The target is an AMP-binding protein from Chitinophaga sp. GbtcB8.

Target sequence: MLTYRQLDEHANRLAHYLQTKYSVGNGVLVGIFQERSEWQVISILGIMKAGAAYVPVDPAYPQERIRYILSDSDLRVLLDEAALSQFREELADYPVTALPRTLQPD

Starting nanobody, numbered sequentially along its chain: EVQLQASGGGLVQAGGSLRLSCAASRSIPNTIGEGWYRQAPGKQRELVASIDMLGETNYPDSVKGRFAISRDNAENTVYLQMNSLKPEDTAVYYCNTVLLQRIQFWGQGTQVTVSS

In silico complex, binder last:
């Protein structure tokens, strides 16, 4: 069980990761394709902290709806379990501090 | 750096079988599907099998029932099982990974030659 501080720190790290690896920022969409968990909450917070918007791709949606979102949406990144596993391997490489308030250019 | 390595091609007699492999050095972020394509001399590259991230497969009529795509996520490998091979299946076979925003990432080809 993560504390609120730990959730915030992970979200800050994820925001830095998204900006560094994928140029995520204002006007960018990031998909969340995950089962319900603390990591789903971290993903939502990290995307928002990066200045982007999230698009939920719930595994419980009908498969045709999932395919439609994935094929037709302009998502920059899909945060599925594989993406989270990769991020967790690199977690220590990213700061726990909040991003600067200025938006990053695309 | 991720690299796709296609292997398993070769010479086989008509009616025979081959299994192609396409291995990635590690998982590829943003993958929404994988595919196998082939290109015979003087022809356009054509799809022969695809599998999406939900596991749905698709095949053209020319290979349906003879070819089967499968995926082993633990080994980052996609396979193409080719049965009842015909001389018309002779081609260079390529694998690809389809990412978000229709970005495609291709492996090197492997030659399949089916003798009569």
């Amino acid at each position: 069980m993560l504390t609120y501080r730990q959730l915030d720190e992970h979200a800050n790290r994820l925001a830095h990761y998204l900006q560094t690896k994928y140029s995520v920022g204002n006007g960018v969409l990031v998909g969340i394709f995950q089962e319900r968990s603390e990591w789903q909450v971290i993903s939502i917070l990290g995307i928002m902290k990066a200045g982007a918007a999230y698009v939920p791709v719930d595994p419980a949606y009908p498969q045709e709806r999932i395919r439609y979102i994935l094929s037709d949406s302009d998502l920059r990144v899909l945060l599925d379990e594989a993406a989270l596993s990769q991020f967790r391997e690199e977690l220590a490489d990213y700061p726990v501090t909040a991003l600067p308030r200025t938006l990053q250019p695309d | 750096e991720v690299q796709l390595q296609a292997s398993g091609g070769g010479l086989v007699q008509a009616g025979g079988s081959l299994r192609l492999s396409c291995a990635a050095s590690r998982s590829i972020p943003n993958t929404i599907g994988e595919g196998w394509y082939r290109q015979a001399p003087g022809k356009q590259r054509e799809l022969v099998a695809s599998i999406d991230m939900l596991g749905e497969t698709n095949y053209p009529d020319s290979v349906k029932g003879r070819f089967a795509i499968s995926r082993d996520n633990a080994e980052n490998t996609v396979y193409l099982q080719m049965n009842s091979l015909k001389p018309e299946d002779t081609a260079v076979y390529y694998c690809n990974t389809v990412l978000l925003q229709r970005i495609q990432f291709w492996g090197q080809g492997t030659q399949v030659t089916v003798s009569s």

All structures and binding outcomes here are a computer model's predictions, not measurements.

## Step 1: L54->W

What happens when leucine 54, in the binder's CDR2 loop, becomes tryptophan?

L54->W is predicted to diminish binding, so the starting sequence remains the working design. Leucine rests against target F33, Q63, I66 and R67, whereas the variant cannot be placed reliably on the target. The indole ring may be too bulky for this site.

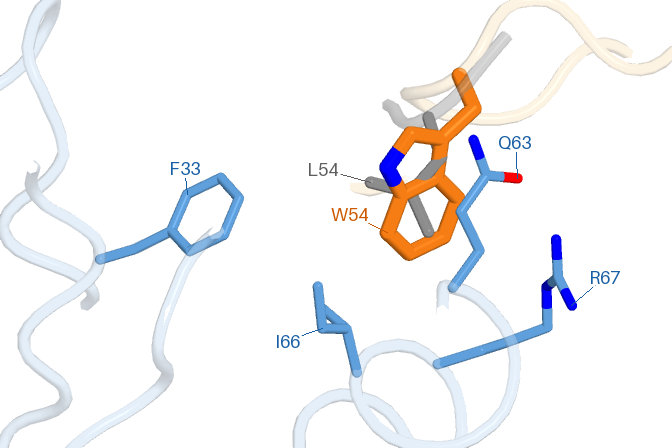
L54->W near target F33, Q63, I66 and R67, with the old side chain gray, the new one orange and target residues blue. Throughout, dashed lines are the polar contacts of just the one model drawn; the text goes by what most predictions agree on, which may be fewer bonds.

## Step 2: P29->A

Does swapping the binder's CDR1 proline for alanine matter?

P29->A is predicted to be harmless, but offers no gain and is not kept. Proline only grazes target Y22 and Q86, and alanine still brushes Y22, so there is probably little contact to lose.

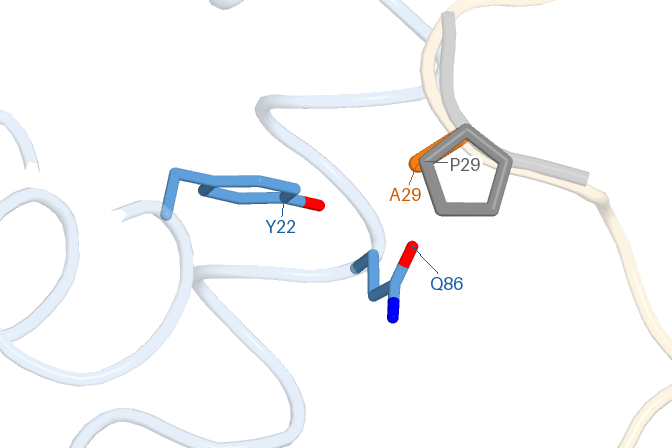
P29->A beside target Y22 and Q86.

## Step 3: L100->V

How does the binder fare with valine in place of leucine 100 in CDR3?

L100->V is predicted to boost binding greatly and enters the working design. Both side chains lie against target loop residues L75, V77 and L78. Elsewhere, binder P29 now nestles against target A82, A83 and Q86, while binder Q101 loses its hydrogen bond to target D74. The shorter side chain may let the whole binder sit more snugly while preserving the nonpolar contact.

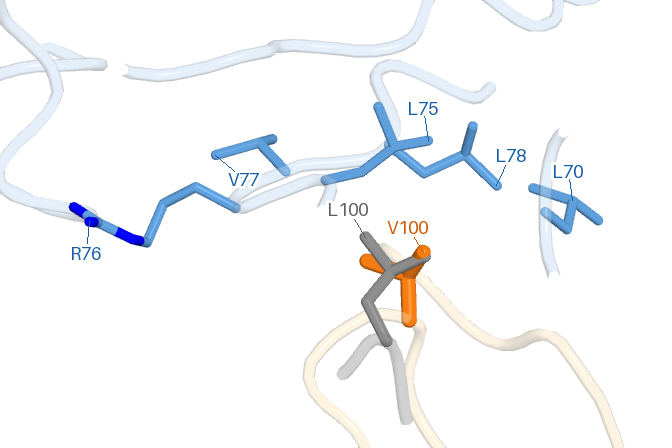
L100->V with target L70 and L75 through L78.

## Step 4: Q101->I

What follows if the neighboring CDR3 glutamine becomes isoleucine?

With Q101->I, the design is expected to be a much weaker binder, and glutamine stays. Both residues lean on target R76, but only glutamine hydrogen-bonds to its backbone. A hydrocarbon side chain cannot partner that polar group, which probably accounts for the loss.

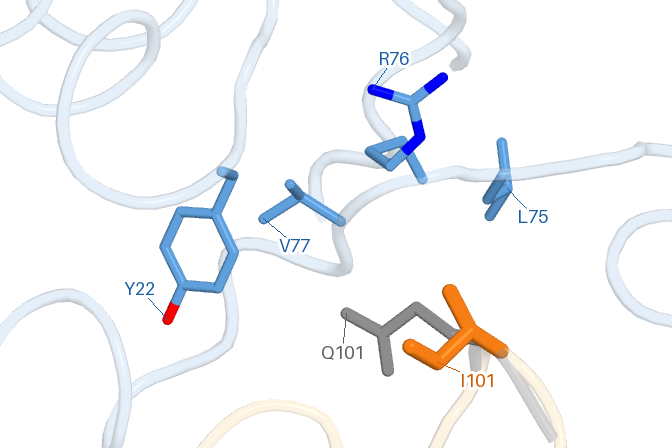
Q101->I near target Y22, L75, R76 and V77.

## Step 5: N30->F

What is the effect of phenylalanine at binder position 30, in CDR1?

N30->F scores below the working design and is dropped. Asparagine hydrogen-bonds to target Y22 and the L78 backbone, and its own backbone bonds to target D80. Phenylalanine touches target Y22, V77 and L78 but makes none of those bonds, and binder P29 loses its packing against target A82 and Q86. Nonpolar bulk seems a poor substitute for this polar network.

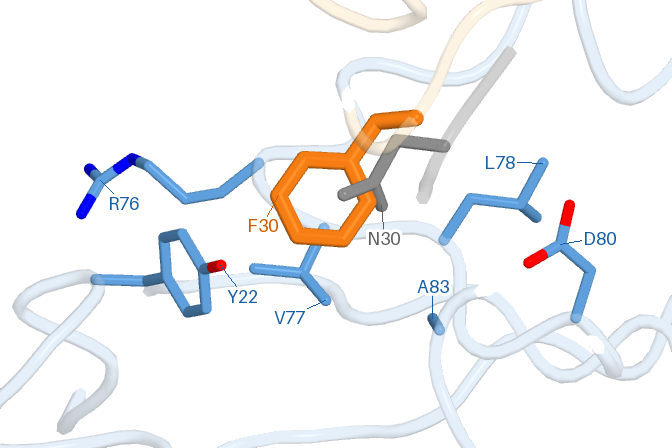
N30->F among target Y22, V77, L78 and D80.

## Step 6: L54->Q

How does glutamine compare with leucine at binder position 54?

L54->Q is predicted to bind about equally well and is not adopted. Glutamine keeps leucine's contact with target I66, but trades those with Q63 and R67 for hydrogen bonds to the backbone of target P59 and Y61. Binder D52 and E56 lose their salt bridges to target R67, while gains include a bond from D52 to target Q63. These effects may cancel.

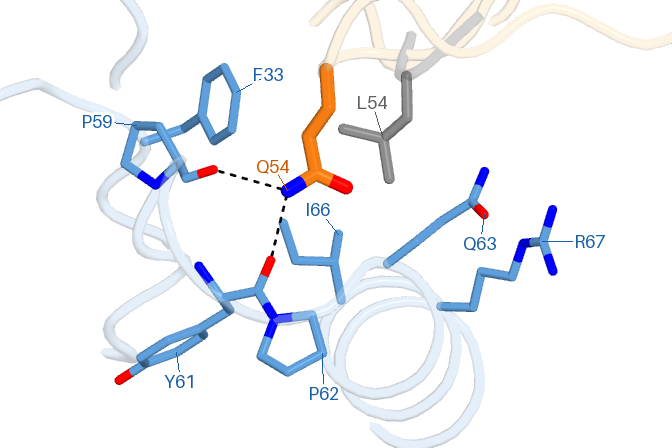
L54->Q with target P59, Y61, Q63, I66 and R67.

## Step 7: I28->F/V100->L

What comes of pairing phenylalanine at position 28 in CDR1 with a return to leucine in CDR3?

I28->F/V100->L is predicted to be very harmful, and neither change is kept. Binder I28 only skims target D80 and A82, while V100 lies on target L75, V77 and L78. The variant has no dependable modelled arrangement. Undoing step 3 is a plausible cause, though the phenylalanine may contribute.

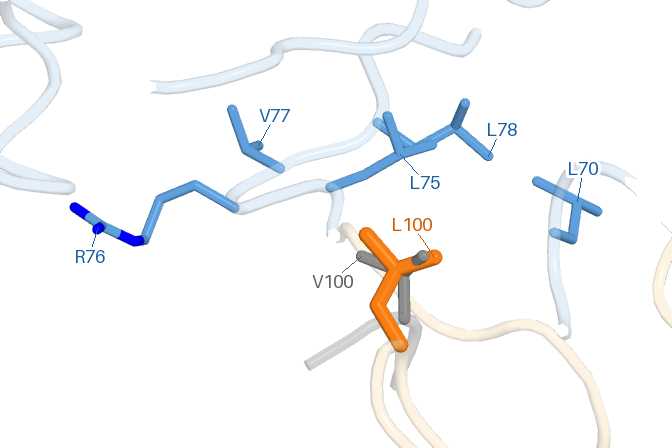
V100->L beside target L70 and L75 through L78.

## Step 8: S27->N/D52->G

How does the design respond to asparagine at position 27 in CDR1 plus glycine at 52 in CDR2?

S27->N/D52->G scores far below the working design and is discarded. Binder S27 makes only glancing contact with target A82, whereas D52 forms a salt bridge with target R67. Glycine removes that charge and may loosen the loop, but without a reliable structure for the variant, the cause remains open.

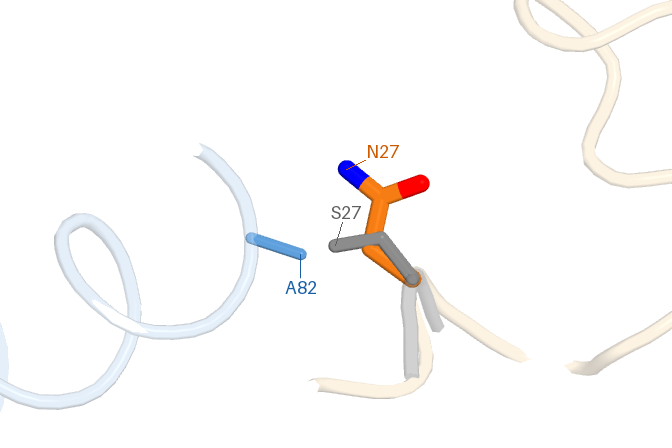
S27->N next to target A82.

## Step 9: N30->T

What if binder N30 becomes threonine, another small polar residue?

N30->T is predicted to bind much worse and is set aside. Threonine still touches target L78 and bonds to its backbone, but the hydrogen bonds to target Y22 and D80 disappear, along with the V77 contact. Its branch close to the main chain may fit poorly against this target loop.

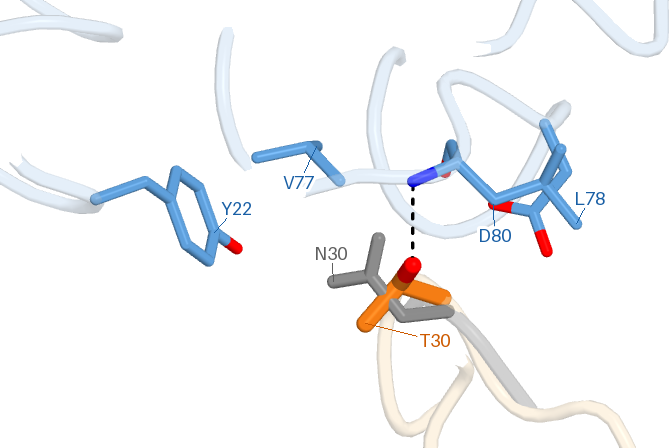
N30->T with target Y22, V77, L78 and D80.

## Step 10: R102->G

What does removing the side chain of binder R102, in CDR3, do?

R102->G leaves predicted binding about level and is not carried forward. Arginine's hydrogen bond to the target L70 backbone goes, and glycine makes no lasting contact. Binder V100 also loses contact with target L75 and L78, and Q101 its bond to target R76. The contacts do not explain why this costs so little.

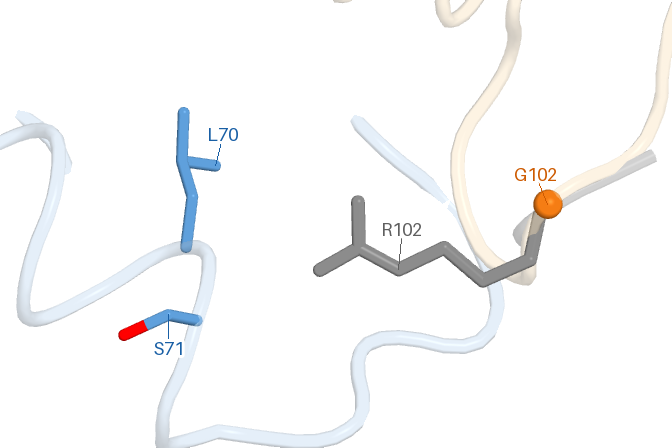
R102->G near target L70 and S71.

## Step 11: D52->W/R102->V

What happens when two charged binder residues, D52 and R102, become tryptophan and valine?

D52->W/R102->V is predicted to diminish binding sharply, so the working design stands. The new side chains cannot reproduce the salt bridge to target R67 or the bond to the L70 backbone, and no trustworthy complex emerges. Since position 102 tolerates glycine, crowding by tryptophan is a reasonable suspicion, but neither change is tested alone.

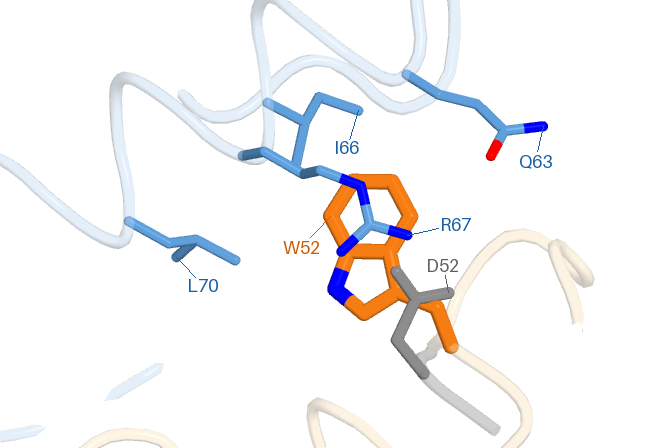
D52->W among target Q63, I66, R67 and L70.

## Step 12: N30->S

How does serine do at binder position 30?

N30->S is expected to make a stronger binder and joins the working design. Serine keeps the contact with target L78 and the hydrogen bonds to its backbone and to target D80, while giving up Y22 and V77. Phenylalanine and threonine both lose the D80 bond, suggesting that it matters. No new contact explains the advantage over asparagine, though serine may simply fit more easily.

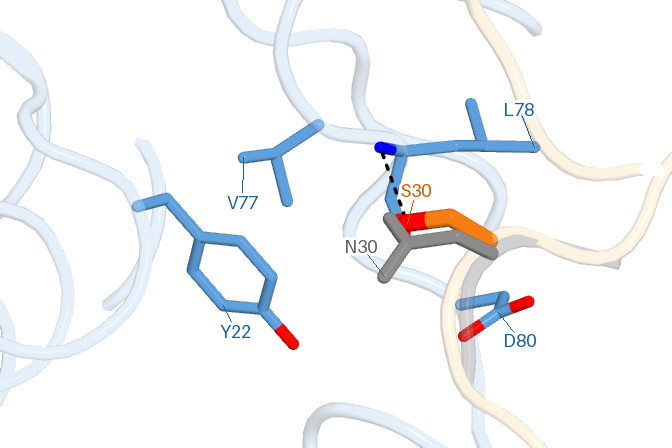
N30->S beside target Y22, V77, L78 and D80.

## Step 13: E56->Y

What results from replacing glutamate 56 in CDR2 with tyrosine?

E56->Y scores level with the working design and is not retained. Glutamate forms a salt bridge with target R67 but also sits near the negative charge of target E64. Tyrosine instead rests on target Q63, binder D52 switches from R67 to Q63, and binder I32 meets target L70. Less repulsion and new packing may offset the lost salt bridges.

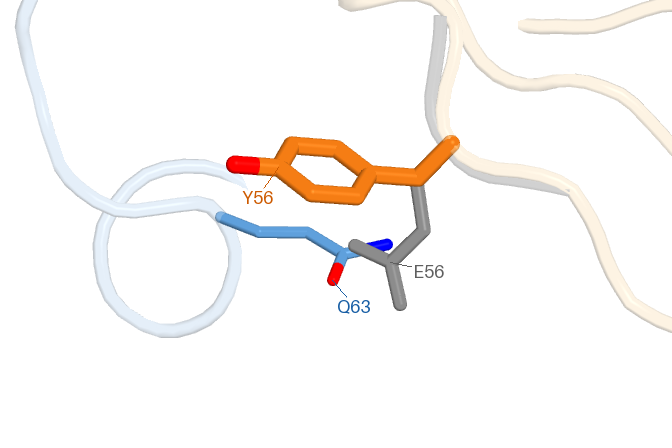
E56->Y near target Q63, with the old binder overlaid on the new pose.

## Step 14: G33->E/E56->Y

Does it make a difference if that tyrosine comes with glutamate at position 33 in CDR1?

G33->E/E56->Y is predicted to be neither helpful nor harmful, and the working design is unchanged. Binder position 33 has no persistent target contact as either residue. Tyrosine again exchanges target R67 for Q63, so the added glutamate appears to be a bystander.

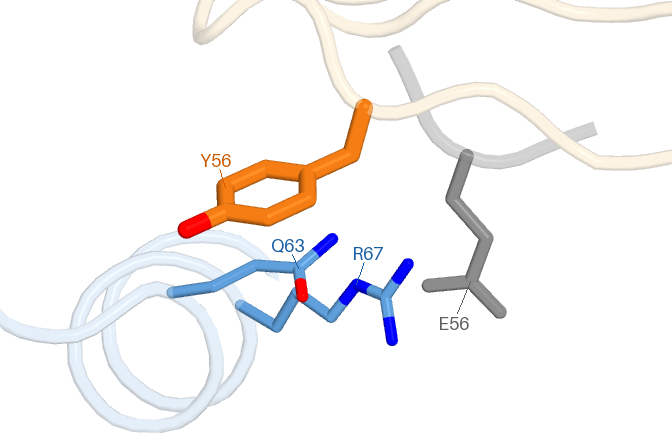
E56->Y with target Q63 and R67.

## Step 15: D52->A

What is the effect of trimming binder D52 to alanine?

D52->A is predicted to be harmless, though it is not taken up. The salt bridge to target R67 gives way to contact with Q63, and the backbone of binder L54 gains a hydrogen bond to that same glutamine. The bridge thus looks dispensable, and its loss alone is unlikely to explain steps 8 and 11.

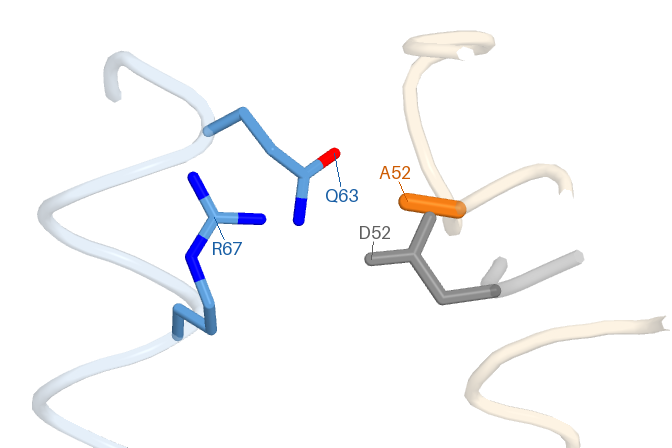
D52->A beside target Q63 and R67.

## Step 16: L54->Q/E56->Y

How do glutamine 54 and tyrosine 56 behave together in CDR2?

L54->Q/E56->Y is predicted to bind better and becomes the working design. Both positions let go of target R67. Glutamine hydrogen-bonds to the target loop backbone at P59 and Y61 while still touching I66, and tyrosine covers target Q63, which leucine used to contact. Binder Q101 also gains a bond to the target L75 backbone.

Each change was neutral alone, although glutamine was tried before S30 arrived. Both singles give up the R67 salt bridges, so the pair may pay that cost once while collecting both benefits.

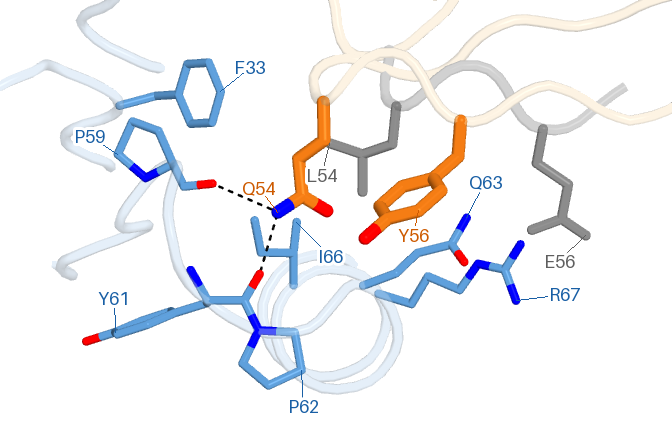
L54->Q/E56->Y among target P59, Y61, Q63, I66 and R67.

## Step 17: M53->Y

What if methionine 53, in the same binder loop, becomes tyrosine?

M53->Y is expected to give a far weaker binder, so methionine remains. Either side chain lies against target F33 and I66, and binder Q54 even gains contact with target Q63, so the contacts leave the drop unexplained. Flexible methionine may suit this nonpolar patch better than a rigid ring bearing a hydroxyl.

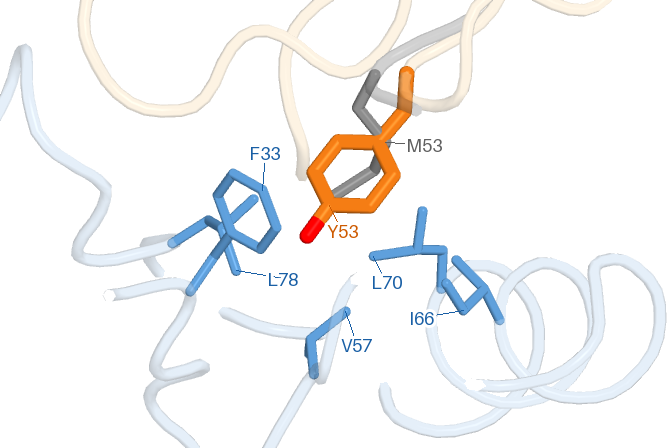
M53->Y with target F33, V57, I66, L70 and L78.

## Step 18: P29->N/V100->R

How does the binder fare with asparagine at position 29 in CDR1 and arginine at 100 in CDR3?

P29->N/V100->R scores far below the working design and is rejected. Proline sits against target helix residues A82 and A83, and valine against target V77, while the variant's placement is uncertain. Polar groups probably suit these nonpolar surfaces poorly, but the two effects cannot be separated.

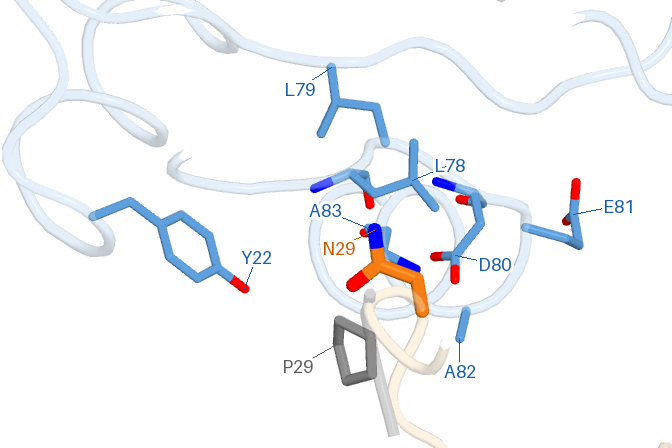
P29->N near target Y22 and L78 through A83, with the variant overlaid on the earlier design's pose.

## Step 19: Q54->E

What happens when binder Q54 becomes the similarly shaped glutamate?

Q54->E is predicted to be very harmful and is not kept. The binder shifts to a different pose, and position 54 loses its bonds to target P59 and Y61 and its contact with I66. Glutamine's amide can donate hydrogen bonds to backbone carbonyls, whereas charged glutamate cannot, which is a likely reason.

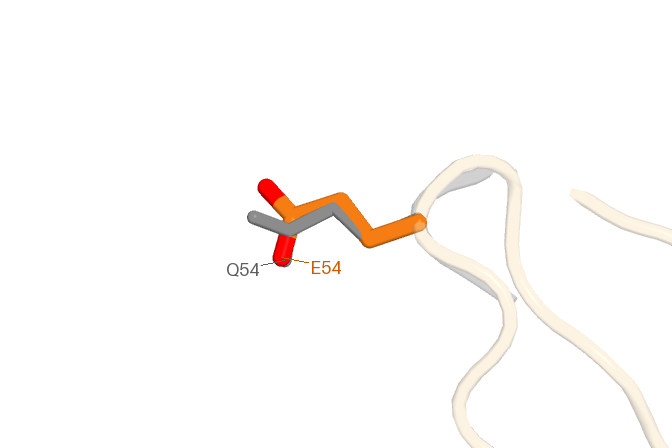
Q54->E, with the old binder overlaid on the new pose and no target residues drawn.

## What this target wants

The best design carries N30->S/L54->Q/E56->Y/L100->V. It is predicted to bind far better than the start, with a confidently modelled interface.

Final sequence: EVQLQASGGGLVQAGGSLRLSCAASRSIPSTIGEGWYRQAPGKQRELVASIDMQGYTNYPDSVKGRFAISRDNAENTVYLQMNSLKPEDTAVYYCNTVLVQRIQFWGQGTQVTVSS

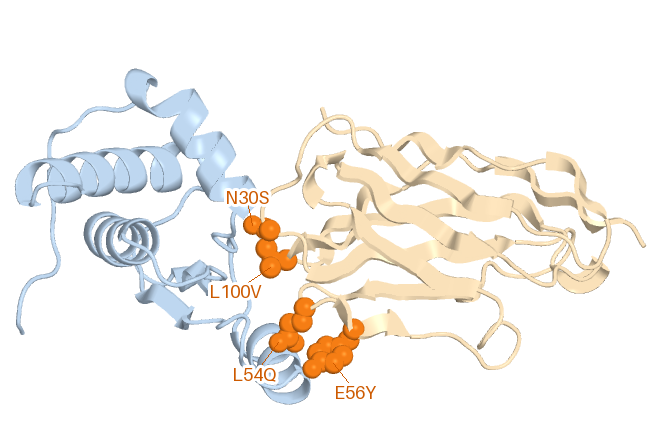
The whole final complex, with the target pale blue, the binder pale orange and side chains that differ from the start as orange spheres.

Along the target loop from D74 to D80, the predictions favor compact side chains and hydrogen bonds to the backbone. Valine at binder position 100, against target V77, brings the largest predicted gain. Serine suits position 30, bonding to target L78 and D80, and glutamine suits 101, bonding to target D74 and L75. Binder P29 and I32 add nonpolar contact with the target's helices.

In CDR2, the predictions favor flexible, nonpolar methionine at 53 against target F33 and I66, and a neutral amide at 54 for the backbone of target P59 and Y61, paired with tyrosine at 56 on target Q63. Salt bridges to target R67 appear optional.

They disfavor aromatic rings at binder positions 30, 53 and 54, threonine at 30, glutamate at 54, leucine at 100 and isoleucine at 101. Arginine at 100 and glycine or tryptophan at 52 are also suspect, though each is seen only alongside another change.